The starting design is a 90-residue helical minibinder set against the strands of its target, a Bacillota protein of the single-strand binding protein family (the sequence may be just one domain). Every structure here is a computed model, and every outcome is a prediction drawn from such models rather than a measurement.

Target sequence: MKLFMISGRIKDIRTRISATQRSFLNMHISSSDGASYEISISYEHVFDNRPLEVGDSVMAKGQIISHESEDASGEVHLSYEFIADHITRY

Starting design: MTPKERKQEILRKLAAFLYLFTKDIFDAVPGADDPKGTRNLAIFLLNIAKGIENGDDVDDLIRQVREYAAGDIDPNAKLANAGVVIVLNQ

Helix 1 of the binder supplies most of the contact. Its Phe17, Leu18, Leu20 and Phe21 cover a surface around the target's Met5, Lys61 and His86, while its Asp24 forms a salt bridge with Lys61 and lies near the target's like-charged Asp85. Binder residues Ile10 and Lys13 meet the target's C-terminal end. From helix 4, Val85 rests on the target's Phe4 and pairs backbone to backbone with Met5. Each mutant is made from, and compared with, the best design so far, called the template.

What happens with G83S, which gives a small polar side chain to a helix 4 glycine that has no steady hold on the target? The change is predicted to be harmless but no improvement, and it is not kept. Ser83 makes a backbone hydrogen bond with the backbone of the target's Leu3, which apparently adds little in this pose.

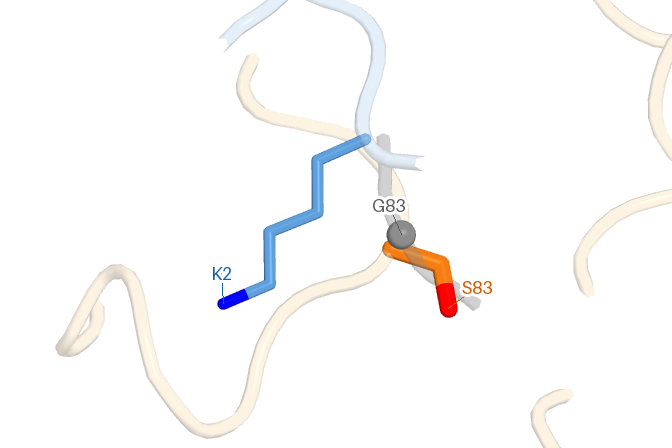
G83S beside the target's Lys2, with the old side chain gray, the new one orange and the target's residues blue, as in all the close-ups. In every panel, a dashed line is a polar contact in that particular model; only those that persist from model to model count as bonds in the text.

The binder's Phe21, in helix 1, lies against the target's Leu3, Phe4, Met5 and Lys61, so what does F21I do? Predicted affinity falls sharply. The mutant cannot be placed on the target with confidence. Isoleucine is hydrophobic too, but its short, branched shape probably cannot span the surface that the ring covers.

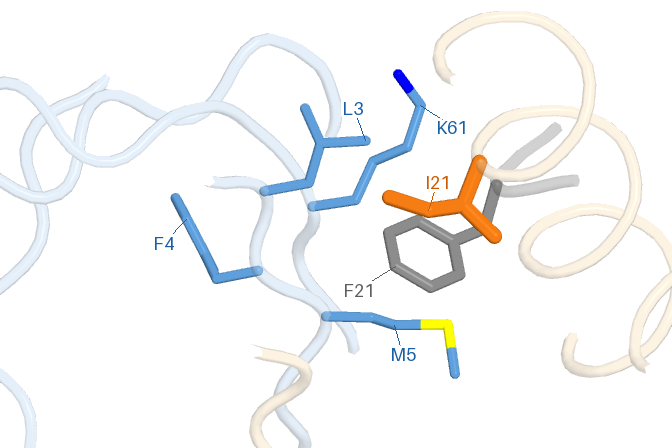
F21I with the target's Leu3, Phe4, Met5 and Lys61.

How does K13L fare, replacing a helix 1 lysine that hydrogen-bonds to the backbone of the target's Arg89? It is predicted to be very harmful, and no reliable pose emerges. Leucine has no side-chain donor, so the likely cost is a polar link that locates this end of the helix.

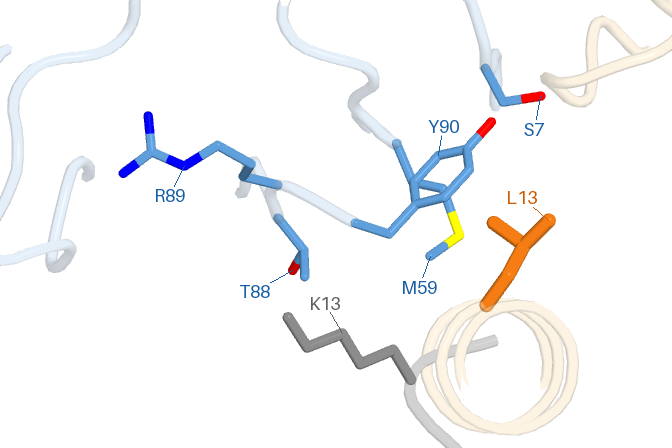
K13L laid onto the template's pose, among the target's Ser7, Met59, Thr88, Arg89 and Tyr90.

What if F21R puts a long, charged side chain where the binder's ring meets the target's Leu3, Phe4, Met5 and Lys61? Predicted affinity falls a long way, and the binder's position becomes uncertain. Arginine would bring a positive charge onto a largely nonpolar patch beside Lys61. Together with F21I, this suggests that the site favors a broad, uncharged surface.

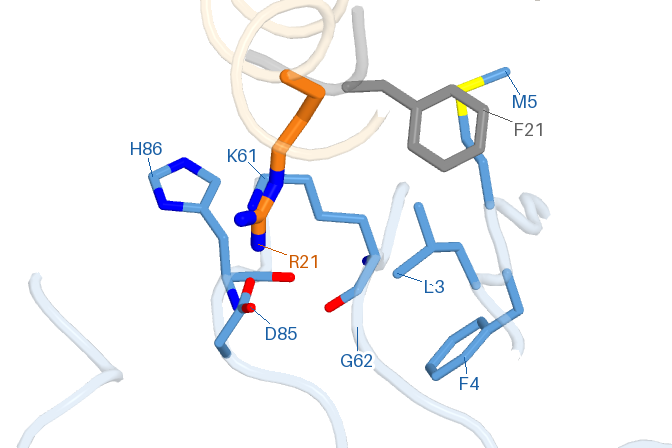
F21R overlaid on the template's pose, near target residues including Leu3, Phe4, Met5 and Lys61.

Phe17 of helix 1 nestles among the target's Met5, Met59, Ala60, Lys61, His86 and Thr88; what follows from F17V? The change is predicted to be severely harmful, leaving no trustworthy model of the complex. Valine probably leaves much of this site unfilled, and its branching also suits a helix poorly.

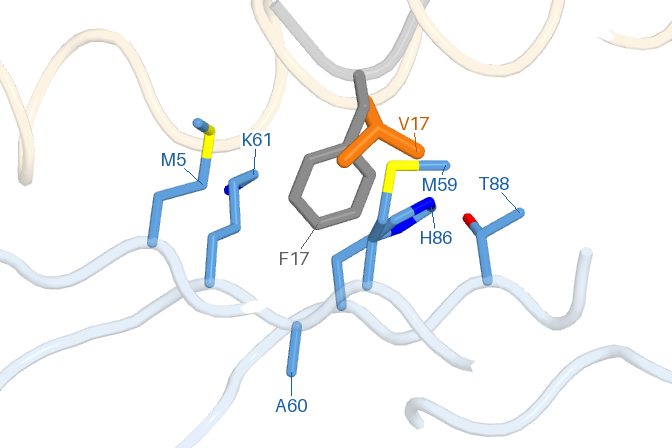
F17V placed on the template's pose, with the target's Met5, Met59, Ala60, Lys61, His86 and Thr88.

And F17Y, which adds a hydroxyl to that same ring between the target's Met5, Met59 and His86? Predicted affinity falls, though less than with valine, and again the pose is in doubt. Keeping the ring may preserve some fit, while the hydroxyl may lack room or a hydrogen-bonding partner.

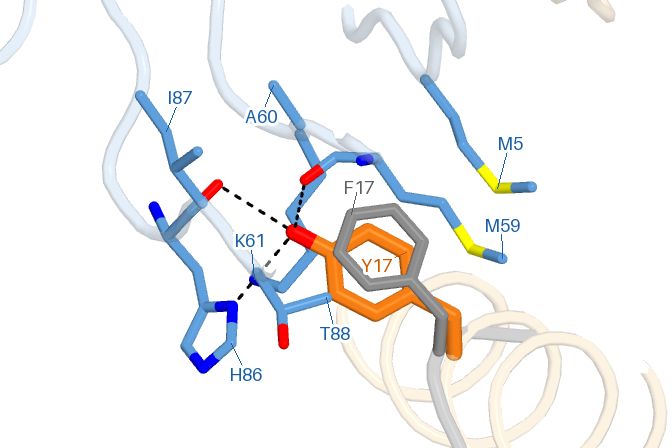
F17Y among target residues including Met5, Met59, Lys61, His86 and Thr88.

The binder's Leu20 leans from helix 1 onto the target's Lys61 and His86, so how does L20H compare? It is predicted to be harmful. His20 still touches Lys61 but loses His86, so it seems to give up packing without gaining a polar bond in return.

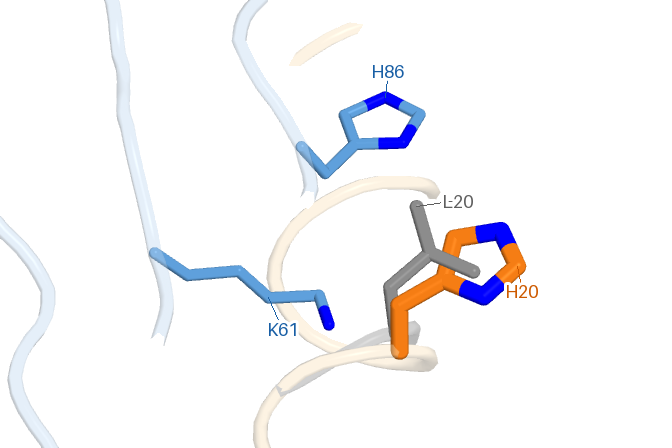
L20H next to the target's Lys61 and His86.

What about a larger ring, L20Y, in place of the leucine that touches the target's Lys61 and His86? Here predicted affinity falls steeply, and the mutant finds no convincing placement. Tyrosine may be too bulky and rigid for this spot, though without a dependable pose that remains a guess.

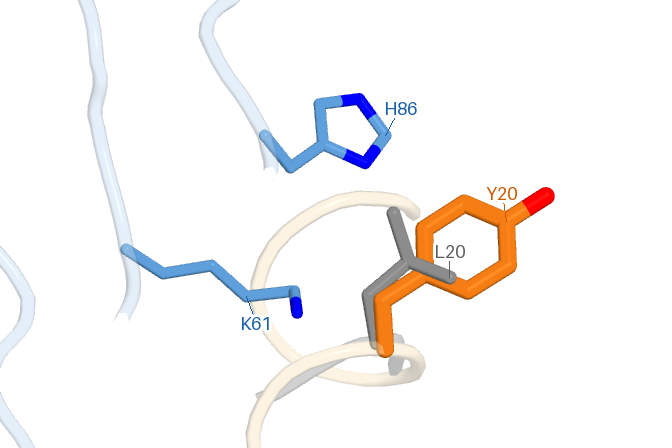
L20Y alongside the target's Lys61 and His86.

Suppose L20E offers those same target residues, Lys61 and His86, a negative charge instead of leucine: what then? Predicted affinity holds about level, and the starting design remains the template. Glu20 lies along Lys61, forms a salt bridge with it and hydrogen-bonds to His86. Elsewhere, the binder's Asn89 reaches the target's Gly8, Ser31 and Ser32. The polar bonds plausibly repay the lost hydrophobic contact and the cost of stripping water from a charge, with little left over.

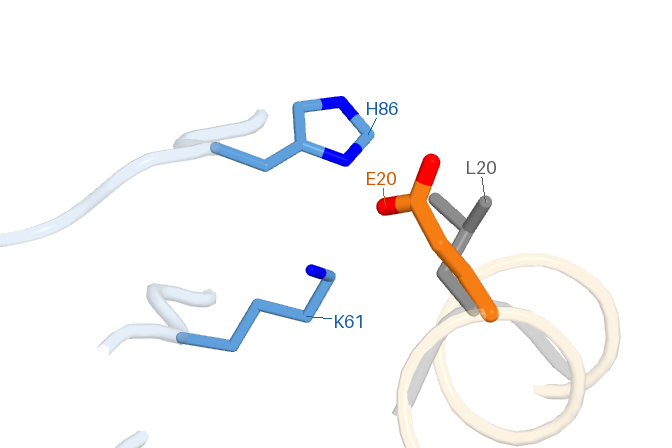
L20E facing the target's Lys61 and His86.

Does V84L matter, enlarging a helix 4 valine that makes no lasting contact with the target? The change is predicted to be harmless, with no gain to carry forward. Leu84 finds no steady partner either, which probably explains the indifference.

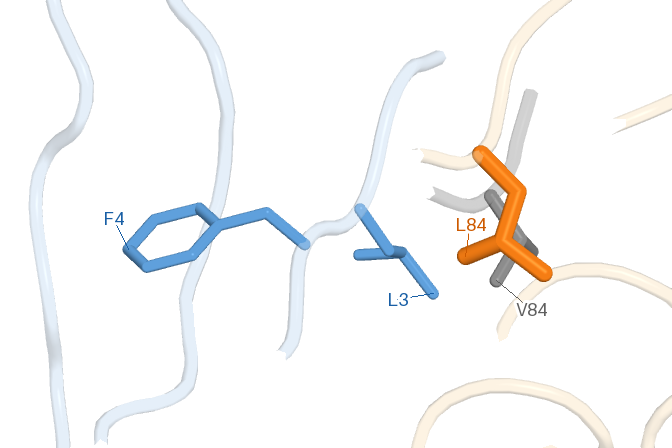
V84L near the target's Leu3 and Phe4.

Ile86 of helix 4 only grazes the target's Met5; what comes of making it polar with I86N? Predicted affinity rises greatly, and this mutant becomes the template. The pose shifts, and Asn86 hydrogen-bonds to the target's Ser7, Ser32 and Tyr90. The binder's Leu79 now settles on the target's Ile6 and Tyr37, and its Val87 on Tyr90. An amide can both donate and accept hydrogen bonds, which suits a cluster of hydroxyl-bearing residues, and the gain likely reflects both those bonds and the new packing.

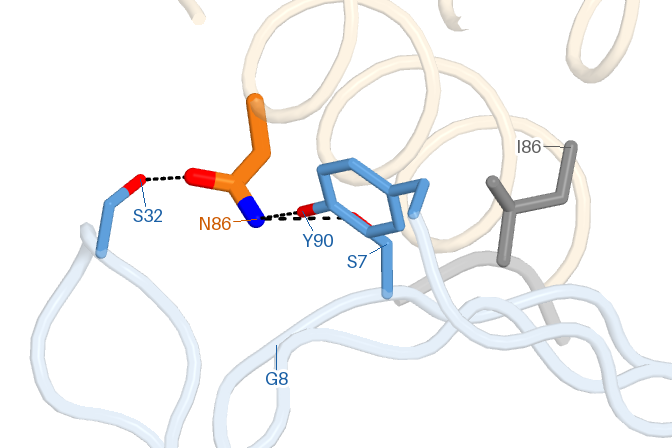
I86N with the old binder laid onto the new pose, showing the target's Ser7, Gly8, Ser32 and Tyr90.

In this template the binder's Lys13 rests on the target's Thr88 and still bonds to the Arg89 backbone, so what does K13W bring? A large fall in predicted affinity, with no well-defined pose. Tryptophan offers plenty of surface, but its rigid ring probably cannot put a donor where the flexible lysine does.

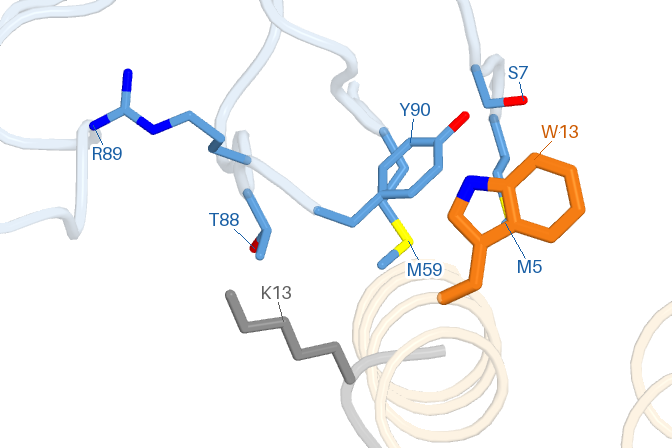
K13W laid onto the template's pose, near target residues including Met59, Thr88, Arg89 and Tyr90.

How does the design respond to L79D, at the helix 4 leucine lying on the target's Ile6 and Tyr37? The change is predicted to be very harmful, and the complex can no longer be modeled with confidence. Aspartate is short and charged, so it presumably removes hydrophobic packing and sets a carboxylate against a nonpolar surface.

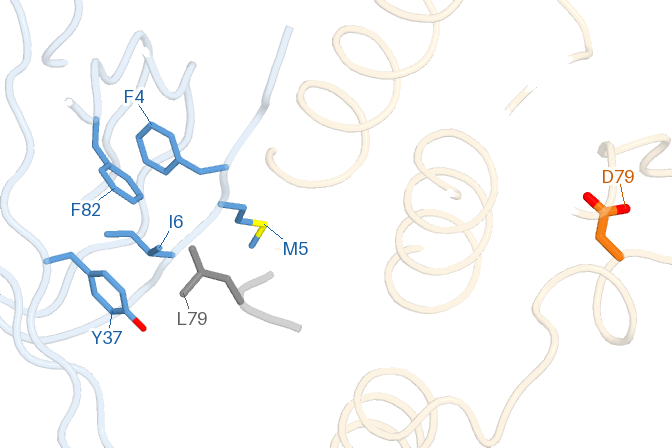
L79D overlaid on the template's pose, with the target's Phe4, Met5, Ile6, Tyr37 and Phe82.

What of K13R, exchanging the binder lysine at the target's Thr88 and Arg89 for another basic residue? Predicted affinity is essentially unchanged, and the template keeps lysine. Arg13 loses the Thr88 contact but retains the bond to the Arg89 backbone. Set beside leucine and tryptophan, it suggests that a long, flexible, positively charged donor is what counts here.

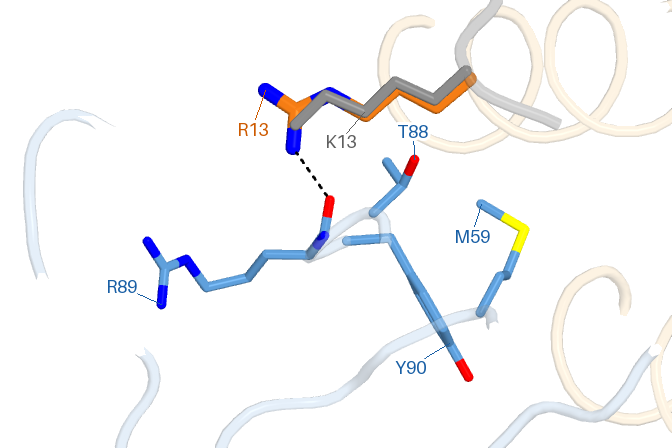
K13R with the target's Met59, Thr88, Arg89 and Tyr90.

The binder's Gly83 now hydrogen-bonds through its backbone to the target's Ser7; what does G83S do in this setting? It is predicted to be helpful, and the mutant, carrying both I86N and G83S, becomes the template. Ser83 keeps that bond, adds hydrogen bonds to the backbone of the target's Met5 and Ser7, and fits against Met5, Ile6 and Ser7. The binder's Val84 also gains contact with Met5. The same change made no difference earlier, so the shift that came with Asn86 seems to have brought this position within reach of backbone partners for a hydroxyl.

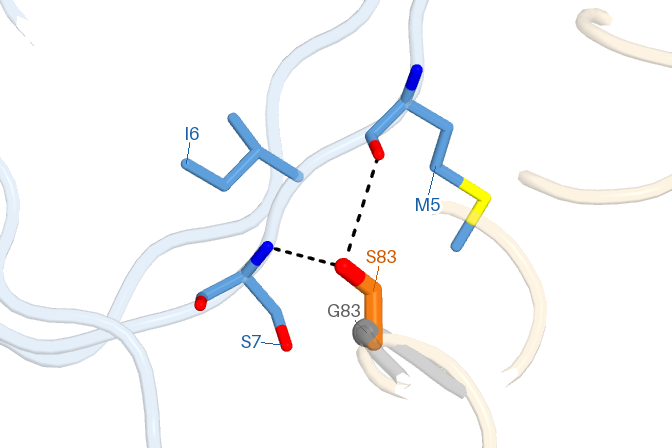
G83S beside the target's Met5, Ile6 and Ser7.

Next door in helix 4, Ala82 just brushes the target's Ser32, so where does A82K lead? Predicted affinity falls heavily. Lys82 finds no stable partner. Although the binder's Phe21 picks up the target's Leu3, its Ile25 loses Leu3, its Leu79 leaves the target's Tyr37, and its Ser83 backbone no longer bonds to Ser7. Accommodating the long, charged side chain may nudge the binder out of register.

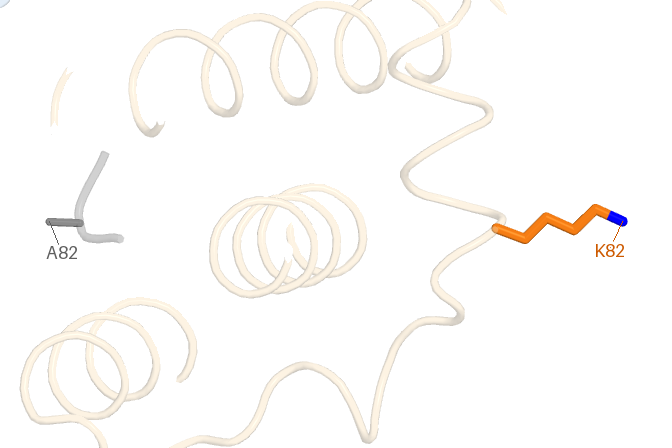
A82K with the old binder laid onto the new pose and no target residue close enough to draw.

What happens when A80M lengthens a helix 4 alanine that lightly touches the target's Met5? The change is predicted to be strongly harmful. Met80 does lie against the target's Phe4 and Met5, and the binder's Phe21 gains Leu3, but its Leu20 parts from the target's Lys61. These contacts do not readily explain so large a fall; perhaps the extra bulk disturbs how helices 1 and 4 sit together on the target.

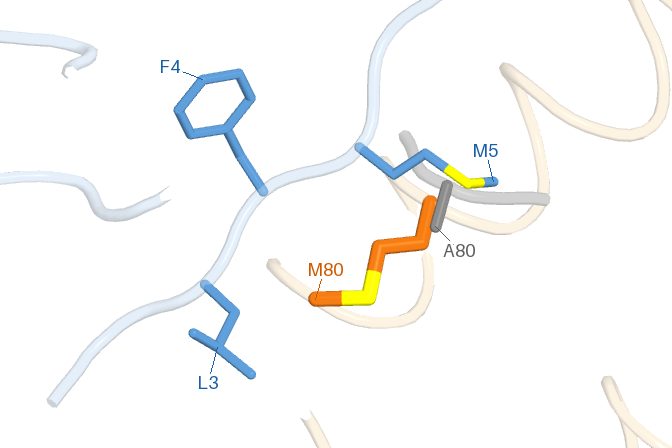
A80M with the target's Leu3, Phe4 and Met5.

Asp57 sits in a binder loop with no steady target contact; what is the effect of D57P? Predicted affinity falls sharply. Pro57 has no regular contact either, yet the binder's Val84 loses the target's Met5, and its Asn86 loses both its packing with Ser32 and its bond to Tyr90. Proline restricts the backbone and may alter how the helices are arranged, though the contacts do not show how the effect travels.

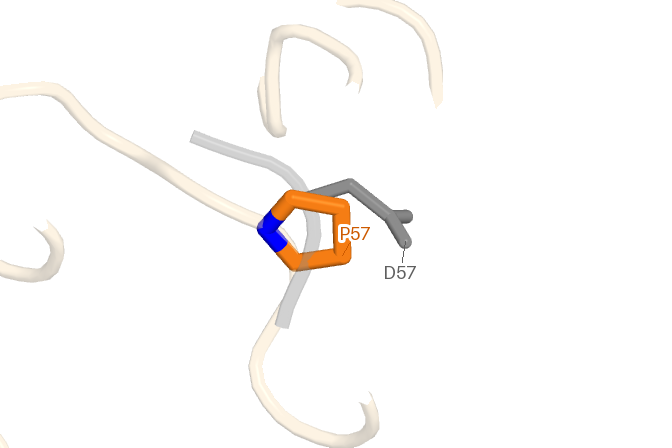
D57P with the old binder laid onto the new pose and no target residue near enough to show.

And what about A69G, which removes a methyl group from a helix 3 position that does not engage the target? It is predicted to be harmless, and the template stays as it is. Gly69 likewise stays clear of the interface, and the helix apparently tolerates the added flexibility.

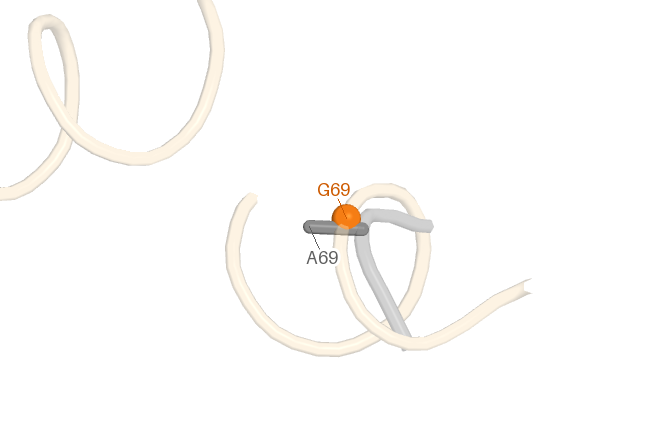
A69G, with no target residue within drawing distance.

The best design overall is therefore the starting sequence with I86N and G83S. Its predicted affinity is far above that of the start, and its interface is modeled with confidence.

Final design: MTPKERKQEILRKLAAFLYLFTKDIFDAVPGADDPKGTRNLAIFLLNIAKGIENGDDVDDLIRQVREYAAGDIDPNAKLANASVVNVLNQ

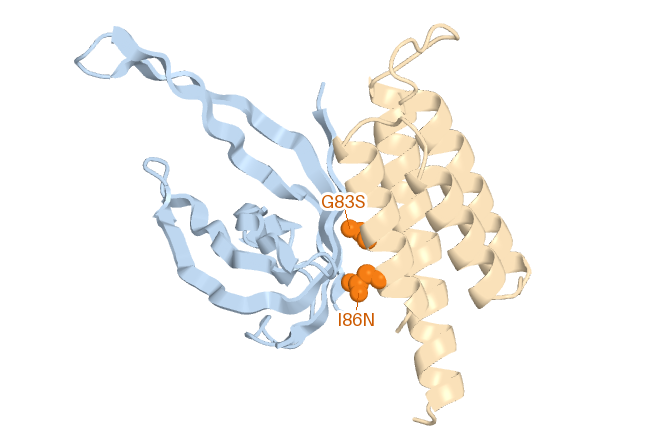
The whole final complex, with the target pale blue, the binder pale orange and the side chains changed by G83S and I86N as orange spheres.

What, then, does this target want from a binder? On helix 1, the predictions favor phenylalanine at positions 17 and 21, covering the surface around the target's Met5 and Lys61. Smaller branched residues are disfavored at both, as are tyrosine at 17 and arginine at 21. Binder position 13 is best served by lysine or arginine reaching the target's Arg89 backbone, rather than by a hydrophobic residue. Position 20 accepts leucine or glutamate against the target's Lys61 and His86, but neither of the rings tried.

On helix 4, the predictions favor compact polar side chains: asparagine at 86 among the target's Ser7, Ser32 and Tyr90 and, once that is present, serine at 83 along the target backbone from Met5 to Ser7. Binder position 79 does better with hydrophobic leucine at the target's Tyr37 than with an acid. The models argue against replacing the alanines at 80 and 82 with long side chains, and against proline at loop position 57, a reminder that residues with little or no target contact can still matter greatly to predicted binding.